# A nanobody interface on a YjbQ family protein

The surface that the nanobody covered on its target, a YjbQ family protein, comprised one face of a helix, a neighbouring strand and residues near the N-terminus. All structures here were computed, and calculation, not experiment, decided whether a change made binding stronger, weaker or no different.

Target sequence: METTAPEQHRDLTDAVRDVVRRSGLASGLCHVMVLHSTAAVVVNETDDPNIGTDISVALDRAIPDRDGWLHDRIDDNASAHIKAALLGPSELVPVRDGELVLGTWQRIILMEFDGPRKRKVHVQLLPS

Starting nanobody: QVQLQESGGGLVQAGGSLRLSCAASGSNVADESMGWYRQAPGKQREFVAISVLPIEYVAGSVKGRFTISRDNAKNTVYLQMNSLEPEDTAVYYCNVDLGGREYWGQGTQVTVSA

Backbone model:
Amino acid sequence: METTAPEQHRDLTDAVRDVVRRSGLASGLCHVMVLHSTAAVVVNETDDPNIGTDISVALDRAIPDRDGWLHDRIDDNASAHIKAALLGPSELVPVRDGELVLGTWQRIILMEFDGPRKRKVHVQLLPS
Amino acid sequence: QVQLQESGGGLVQAGGSLRLSCAASGSNVADESMGWYRQAPGKQREFVAISVLPIEYVAGSVKGRFTISRDNAKNTVYLQMNSLEPEDTAVYYCNVDLGGREYWGQGTQVTVSA
């Protein structure tokens, strides 16, 4: 998947559901991890796209670009690393009756902090 | 309408490798769920791998040996099969889910000799 903006969010929920369905897993855990240090995975709402925007804006205010960060001497993206570290690269979602256990408003979201880039997401299924 | 054409099957000795290809025509499948299934003689068709970007996933029975990948410019999905075993002998089918409908290729035979 290629992201199209420096910061954006993408709903992964339907793609993860398709993996769970095709795997045949009835009960267990689904681990979703972005394989990059400048992107994150969160469970939050997408029905109002402003939520993802507000998360990014709040993080920008707390962790400004080029605010004396040491890593900016190398790649000029230290703020993206910090934002990704704060949110985390992965989520663990239960599976029950062949379905992801998510509340009505919960979606699995890829958060991009250093785009546009090609991003890989790993899904690991653990039966229970 | 989409048509799927598998290729790359054949006879290989145990421990060997093959790369299967599945070319899609008639529709762009870049954003679609594409997968591989296999059916051994006398057995039910079983799931092997799926690509629904950014996610790629392989079944536990082939984890560490098989890899799925895509070339969206060529409208093609691949299955790299390493460390092949006689139990991998089957007809391998490519599949795409397009618009809520599943489309299947005709299959390609993979035979692994001891």

Residues are numbered sequentially along each chain, not by an antibody scheme. At the start, the binder's Ser33, Tyr37 and Asn95 hydrogen-bonded to target Arg22, Ser33 also to target Asp18, and binder Asp97 formed a salt bridge with target Arg21. The binder's CDR2 loop lay across the helix and the strand. Each round applied one or two swaps to the running best and was judged against it.

## The helix face and the adjoining strand

Round 1 put alanine in place of the binder's Ser33 and phenylalanine in place of Ile50, and predicted binding was weaker. Ser33, in CDR1, had hydrogen-bonded to target Asp18 and Arg22, while Ile50, in CDR2, had rested against the same pair. The variant could not be placed reliably, so the lost hydroxyl and the added ring both remained possible causes.

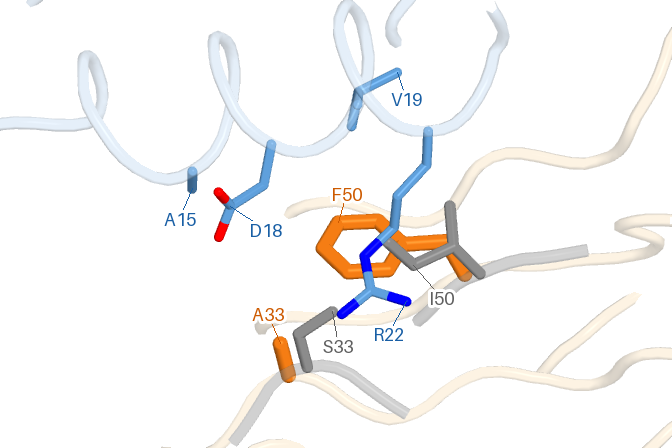
Ala33 and Phe50 near target Asp18 and Arg22, with old side chains in gray, new ones in orange and target residues in blue. Here and below, any dashes link polar atoms that lie close in one sampled model; the text goes by what most predictions agree on, which may be fewer bonds.

In round 2, tyrosine in place of Ser33 was predicted to diminish binding greatly. Again no dependable pose emerged. Tyrosine retains a hydroxyl but carries it beyond a large ring, probably too far out to reproduce serine's bonds to target Asp18 and Arg22.

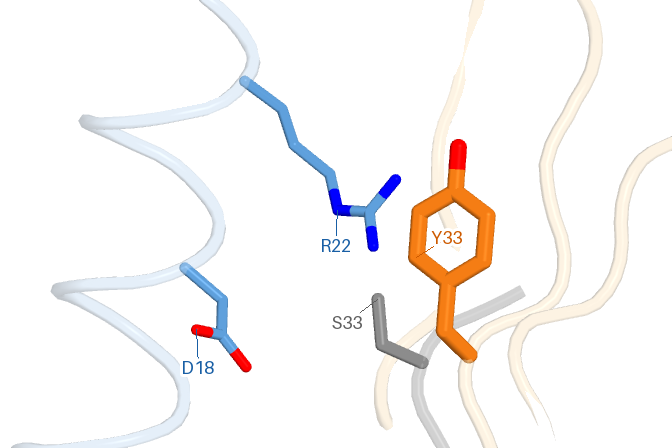
Tyrosine in place of Ser33, with target Asp18 and Arg22.

With methionine in place of Pro54 in round 3, the modelled interface improved greatly. This CDR2 proline had touched target Met1, Leu12 and Val121. Methionine gave up Leu12 but reached Leu110 and Arg119, keeping the other contacts and the backbone hydrogen bond to Val121, while binder Leu53 settled against target Ala15. A long, flexible, nonpolar side chain apparently filled space that proline could not. This variant became the running best.

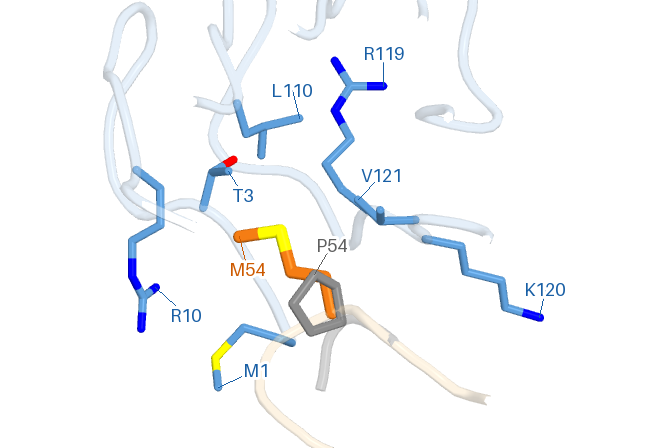
Methionine in place of Pro54, among target Met1, Leu110, Arg119 and Val121.

Round 4 tried isoleucine in place of Leu98, which was predicted to be tolerated. Neither residue at this CDR3 position made lasting contact with the target. Binder Ile55 lost touch with target Val16 at no evident cost, and the swap was not retained.

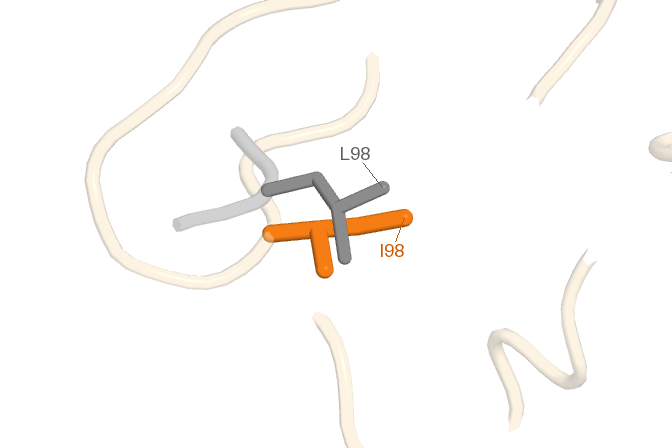
Isoleucine in place of Leu98, with no target residue near enough to be drawn.

Isoleucine in place of Asp97, in round 5, left predicted binding about the same. In the running best this CDR3 aspartate only grazed target Arg21 and Arg22, and isoleucine similarly brushed Asp18 and Arg22, so the charge seemed dispensable. Binder Phe47 gained contact with target Ser23, and Ile55 again lost Val16. Asp97 stayed.

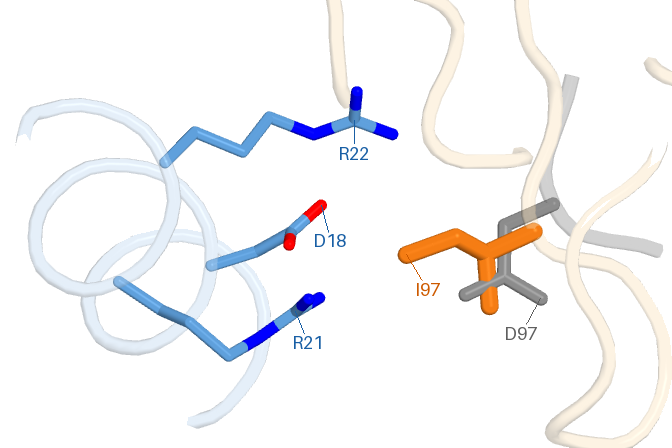
Isoleucine in place of Asp97, near target Asp18, Arg21 and Arg22.

## CDR2 between helix and strand

Round 6 combined lysine in place of Ser33 with isoleucine in place of Tyr57, and the modelled interface deteriorated sharply. Ser33 had bonded to target Asp18 and Arg22, and Tyr57 had covered target Val19, Val123 and Leu125. Lysine might have been repelled by Arg22, or isoleucine might have covered too little, but the pose was uncertain and the swaps could not be separated.

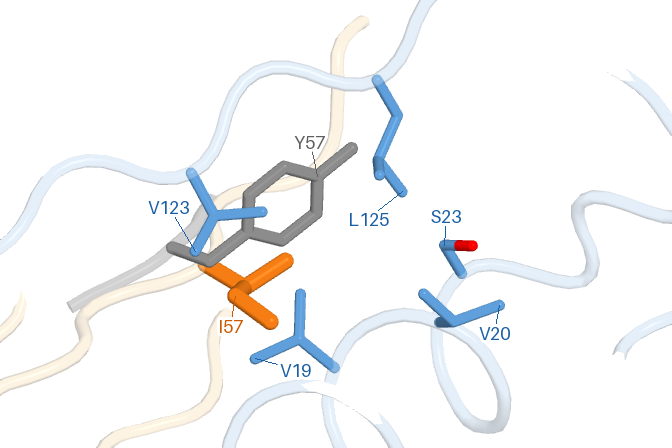
Isoleucine in place of Tyr57, superimposed on the earlier design's pose, with target Val19, Val123 and Leu125.

Arginine in place of Tyr57, tested alone in round 7, was predicted to weaken binding severely. No trustworthy pose was obtained. The valines and leucine beneath the tyrosine ring offered no partner for a positive charge, which plausibly made arginine a poor fit.

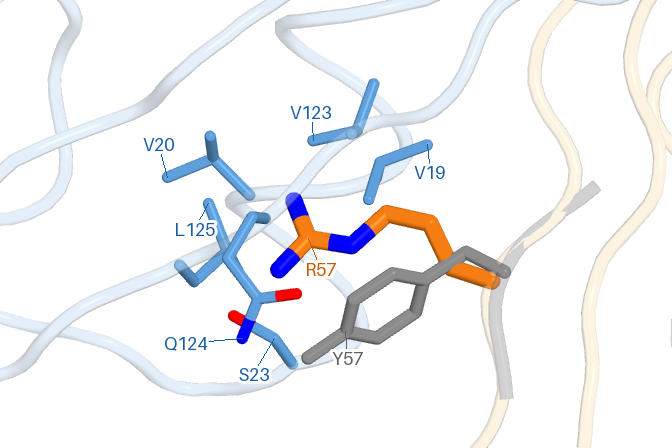
Arginine in place of Tyr57, superimposed on the earlier design's pose, with target Val19, Val123 and Leu125.

In round 8, valine in place of Ile55 was predicted to diminish binding. Isoleucine had sat among target Ala15, Val16, Val121 and Val123, and the shorter valine missed Val16. Binder Leu53 also left Ala15, although Glu56 gained a backbone hydrogen bond to Val121. Because the Val16 contact had lapsed harmlessly before, looser filling of the whole hollow was the likelier explanation.

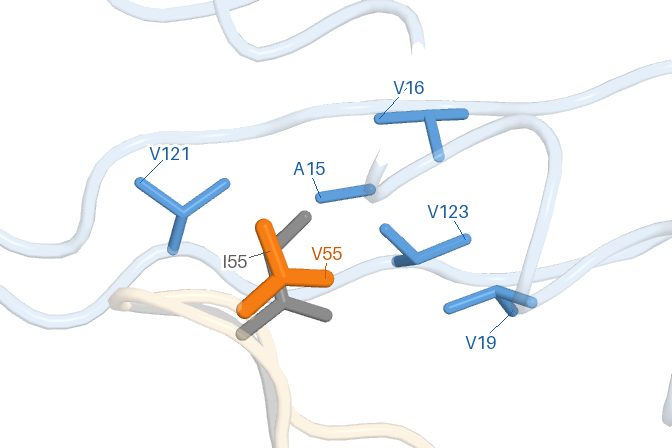
Valine in place of Ile55, among target Ala15, Val16, Val121 and Val123.

Serine in place of Met54 followed in round 9, and predicted binding was much weaker. Serine kept the backbone bond to target Val121, added hydrogen bonds to the backbones of Met1 and Arg119, and touched Met1 and Lys120. It no longer packed against Leu110, Arg119 or Val121, however. The new polar bonds evidently could not repay that loss of nonpolar burial.

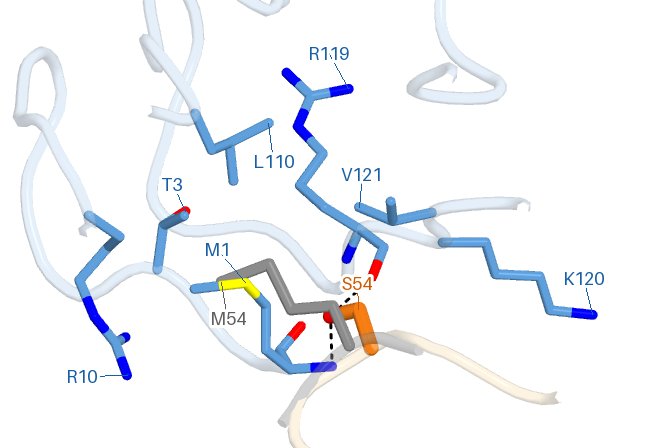
Serine in place of Met54, with target Met1, Leu110, Arg119, Lys120 and Val121.

Round 10 placed phenylalanine in place of Tyr57, with little change in predicted binding. The ring still lay on target Val19 and Leu125, exchanging Val123 for Ser23, and binder Ile55 slipped from target Val16. Together with the arginine result, this suggested that the ring mattered and its hydroxyl did not. Tyrosine was kept.

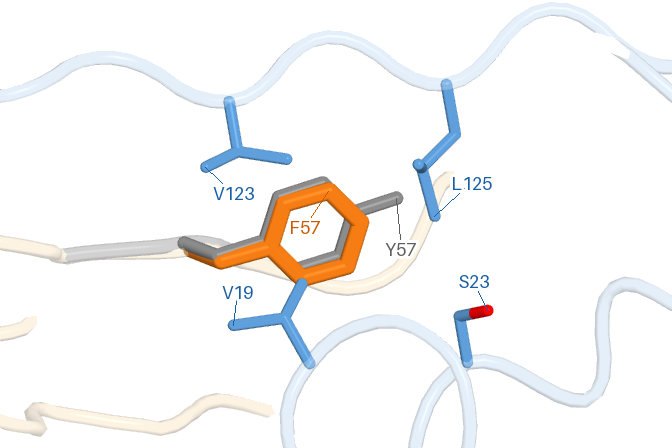
Phenylalanine in place of Tyr57, beside target Val19, Ser23, Val123 and Leu125.

Tryptophan in place of Ile55, in round 11, was predicted to be highly damaging. The variant had no well-defined pose. The hollow lined by target Ala15, Val16, Val121 and Val123 was probably too small for an indole, just as it had seemed too roomy for valine.

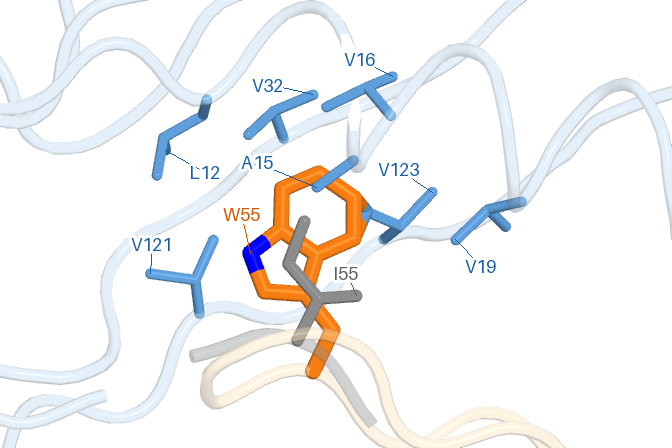
Tryptophan in place of Ile55, among target Ala15, Val16, Val121 and Val123.

## The surroundings of target Asp18 and Arg22

When round 12 introduced tryptophan in place of Ser33, the modelled interface deteriorated markedly. The indole leaned on target Asp18 and Arg22 without forming serine's hydrogen bonds. Binder Ile50 also lost contact with Asp18, and Asn95 lost its bond to Arg22. As with tyrosine, bulk appeared to disrupt a closely fitted polar network.

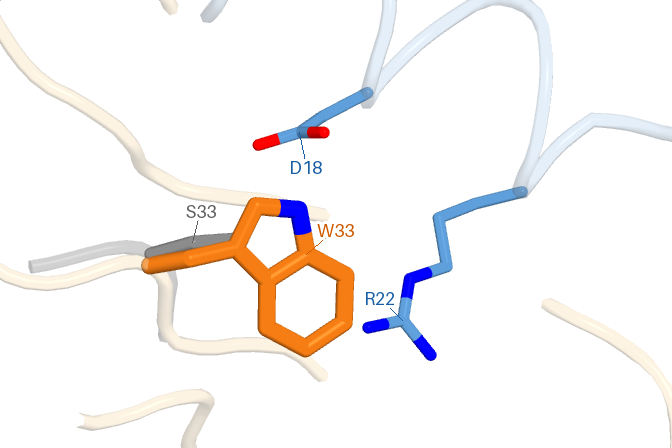
Tryptophan in place of Ser33, with target Asp18 and Arg22.

Round 13 paired aspartate in place of Ile50 with alanine in place of Val52, and predicted binding was far weaker. Ile50 had packed against target Asp18 and Arg22, and Val52 against Ala15. Both swaps removed nonpolar surface, and aspartate could have been repelled by Asp18. With no reliable pose and neither swap tested alone, the cause stayed open.

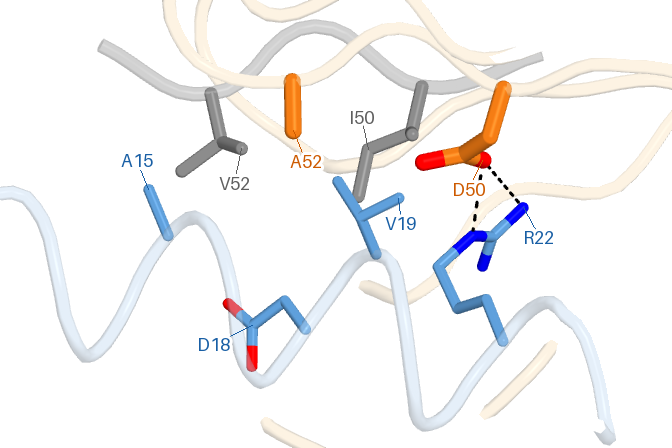
Asp50 and Ala52, with target Ala15, Asp18, Val19 and Arg22.

Serine in place of Gly35, in round 14, was predicted to strengthen binding. The CDR1 glycine had made no stable contact, whereas serine hydrogen-bonded to target Arg22, and binder Glu102 gained a salt bridge to the same arginine. Ser33 now bonded only to Asp18, and Ile55 lost target Val16. A small hydroxyl seemed to give Arg22 a well-placed partner without crowding it, and the swap was carried forward.

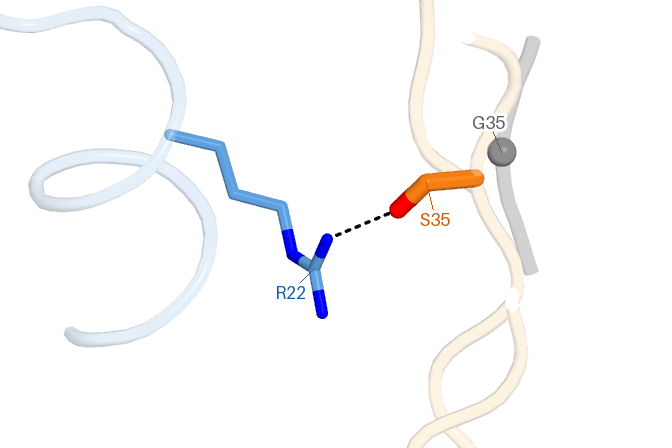
Serine in place of Gly35, beside target Arg22.

In round 15, arginine in place of Ser33 and glutamate in place of Asn95 were together predicted to weaken binding greatly. Arg33 turned the hydrogen bond with target Asp18 into a salt bridge but brought its positive charge close to Arg22. Asn95 had only skimmed Arg22, and Glu95 found no steady partner. Binder Ser35 lost its bond to Arg22, though Ile55 regained target Val16. Repulsion and crowding probably outweighed the new bridge, but neither swap was isolated.

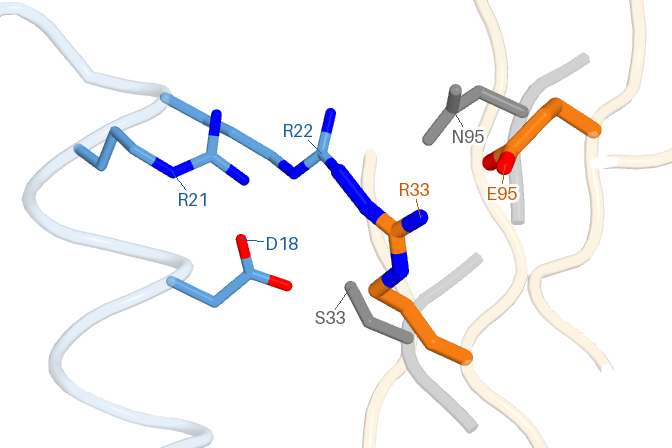
Arg33 and Glu95, with target Asp18, Arg21 and Arg22.

## The margins of the site

Round 16 used tryptophan in place of Leu53 and glutamate in place of Asp97, a pair predicted to be very damaging. Leu53 had touched target Met1 and Ala15, while tryptophan lay against Met1, Arg10 and Leu12. Glu97 formed salt bridges with target Arg21 and Arg22, where aspartate had hardly reached Arg22, but it also approached the like-charged Asp18. Binder Ser35 again lost its bond to Arg22. Either swap could have been responsible.

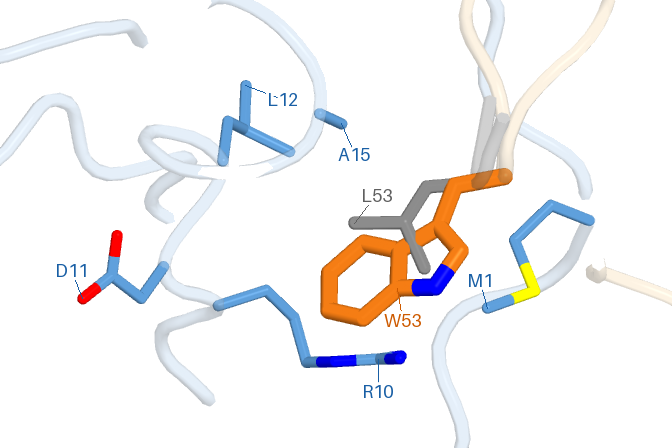
Tryptophan in place of Leu53, with target Met1, Arg10, Leu12 and Ala15.

Valine in place of Ile50 and aspartate in place of Leu53, in round 17, were predicted to boost binding. Val50 stayed on target Arg22 and traded Asp18 for Val19, a better chemical match. Asp53 gave up leucine's contacts with Met1 and Ala15 for a salt bridge with target Arg10. Binder Met54 also reached Arg10, and Ile55 recovered Val16. The gain could not be assigned to either swap alone, and both entered the running best.

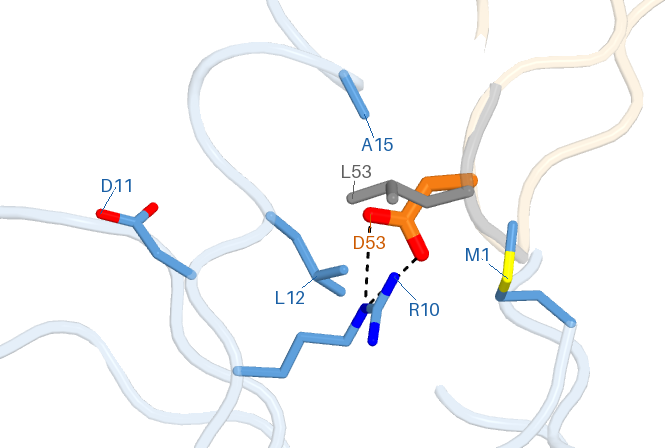
Aspartate in place of Leu53, with target Met1, Arg10, Leu12 and Ala15.

With glycine in place of Glu56 in round 18, predicted binding was weaker. Glutamate had made only marginal contact with target Lys120 and Val121, and glycine brushed Val121 alone, while binder Ser33 regained its bond to Arg22. These contacts did not explain the result. A more flexible CDR2, or lost attraction to Lys120, may have contributed. Glu56 was retained.

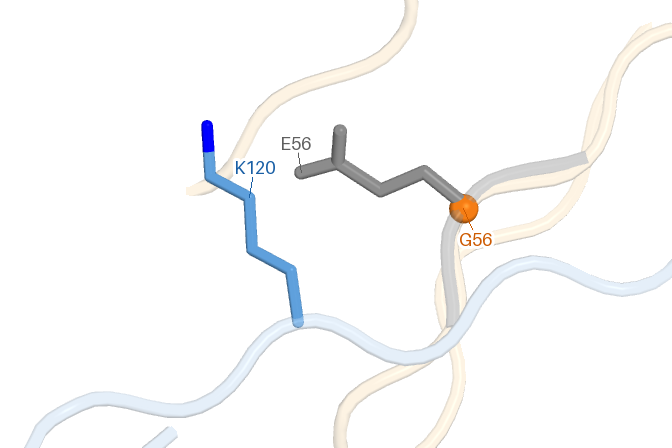
Glycine in place of Glu56, near target Lys120.

## The interface as a whole

The best design overall came from round 17 and differed from the start by Ser35, Val50, Asp53 and Met54. Its predicted binding was far stronger than the starting nanobody's, and its interface was modelled with confidence.

Final nanobody: QVQLQESGGGLVQAGGSLRLSCAASGSNVADESMSWYRQAPGKQREFVAVSVDMIEYVAGSVKGRFTISRDNAKNTVYLQMNSLEPEDTAVYYCNVDLGGREYWGQGTQVTVSA

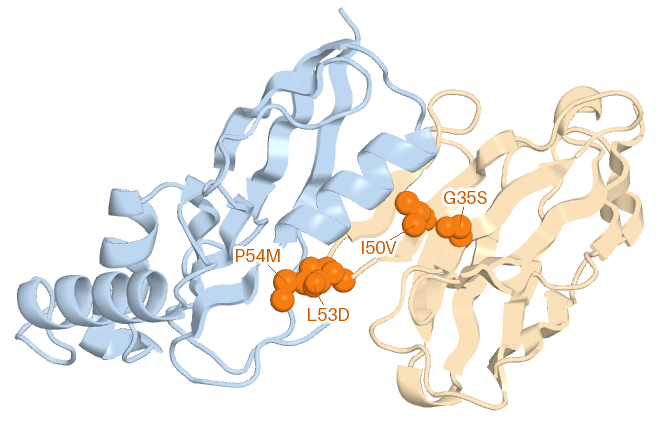
The final complex, with the target in pale blue, the binder in pale orange and the side chains that differ from the start as orange spheres.

The predictions favored well-fitted nonpolar side chains in CDR2. Position 54 did best with methionine, reaching target Leu110 and Val121 while its backbone bonded to the strand. Position 55 suited isoleucine, between target Ala15, Val16, Val121 and Val123, and position 57 suited tyrosine or phenylalanine over Val19 and Leu125. Valines at 50 and 52 covered the helix, and aspartate at 53 paired with target Arg10, although the swaps at 50 and 53 were favored only as a pair.

On the charged side of the helix, the models preferred serines at binder positions 33 and 35, bonding to target Asp18 and Arg22 respectively. Binder Tyr37 and Phe47 also held Arg22, and Glu102 bridged to both Arg21 and Arg22. Positions 97 and 98 each tolerated isoleucine. The predictions argued against bulk at 33, a smaller or much larger residue at 55, serine at 54, glycine at 56 and positive charge at 57. Nor did they reward added hydrogen bonds or salt bridges that came with lost packing or a nearby like charge.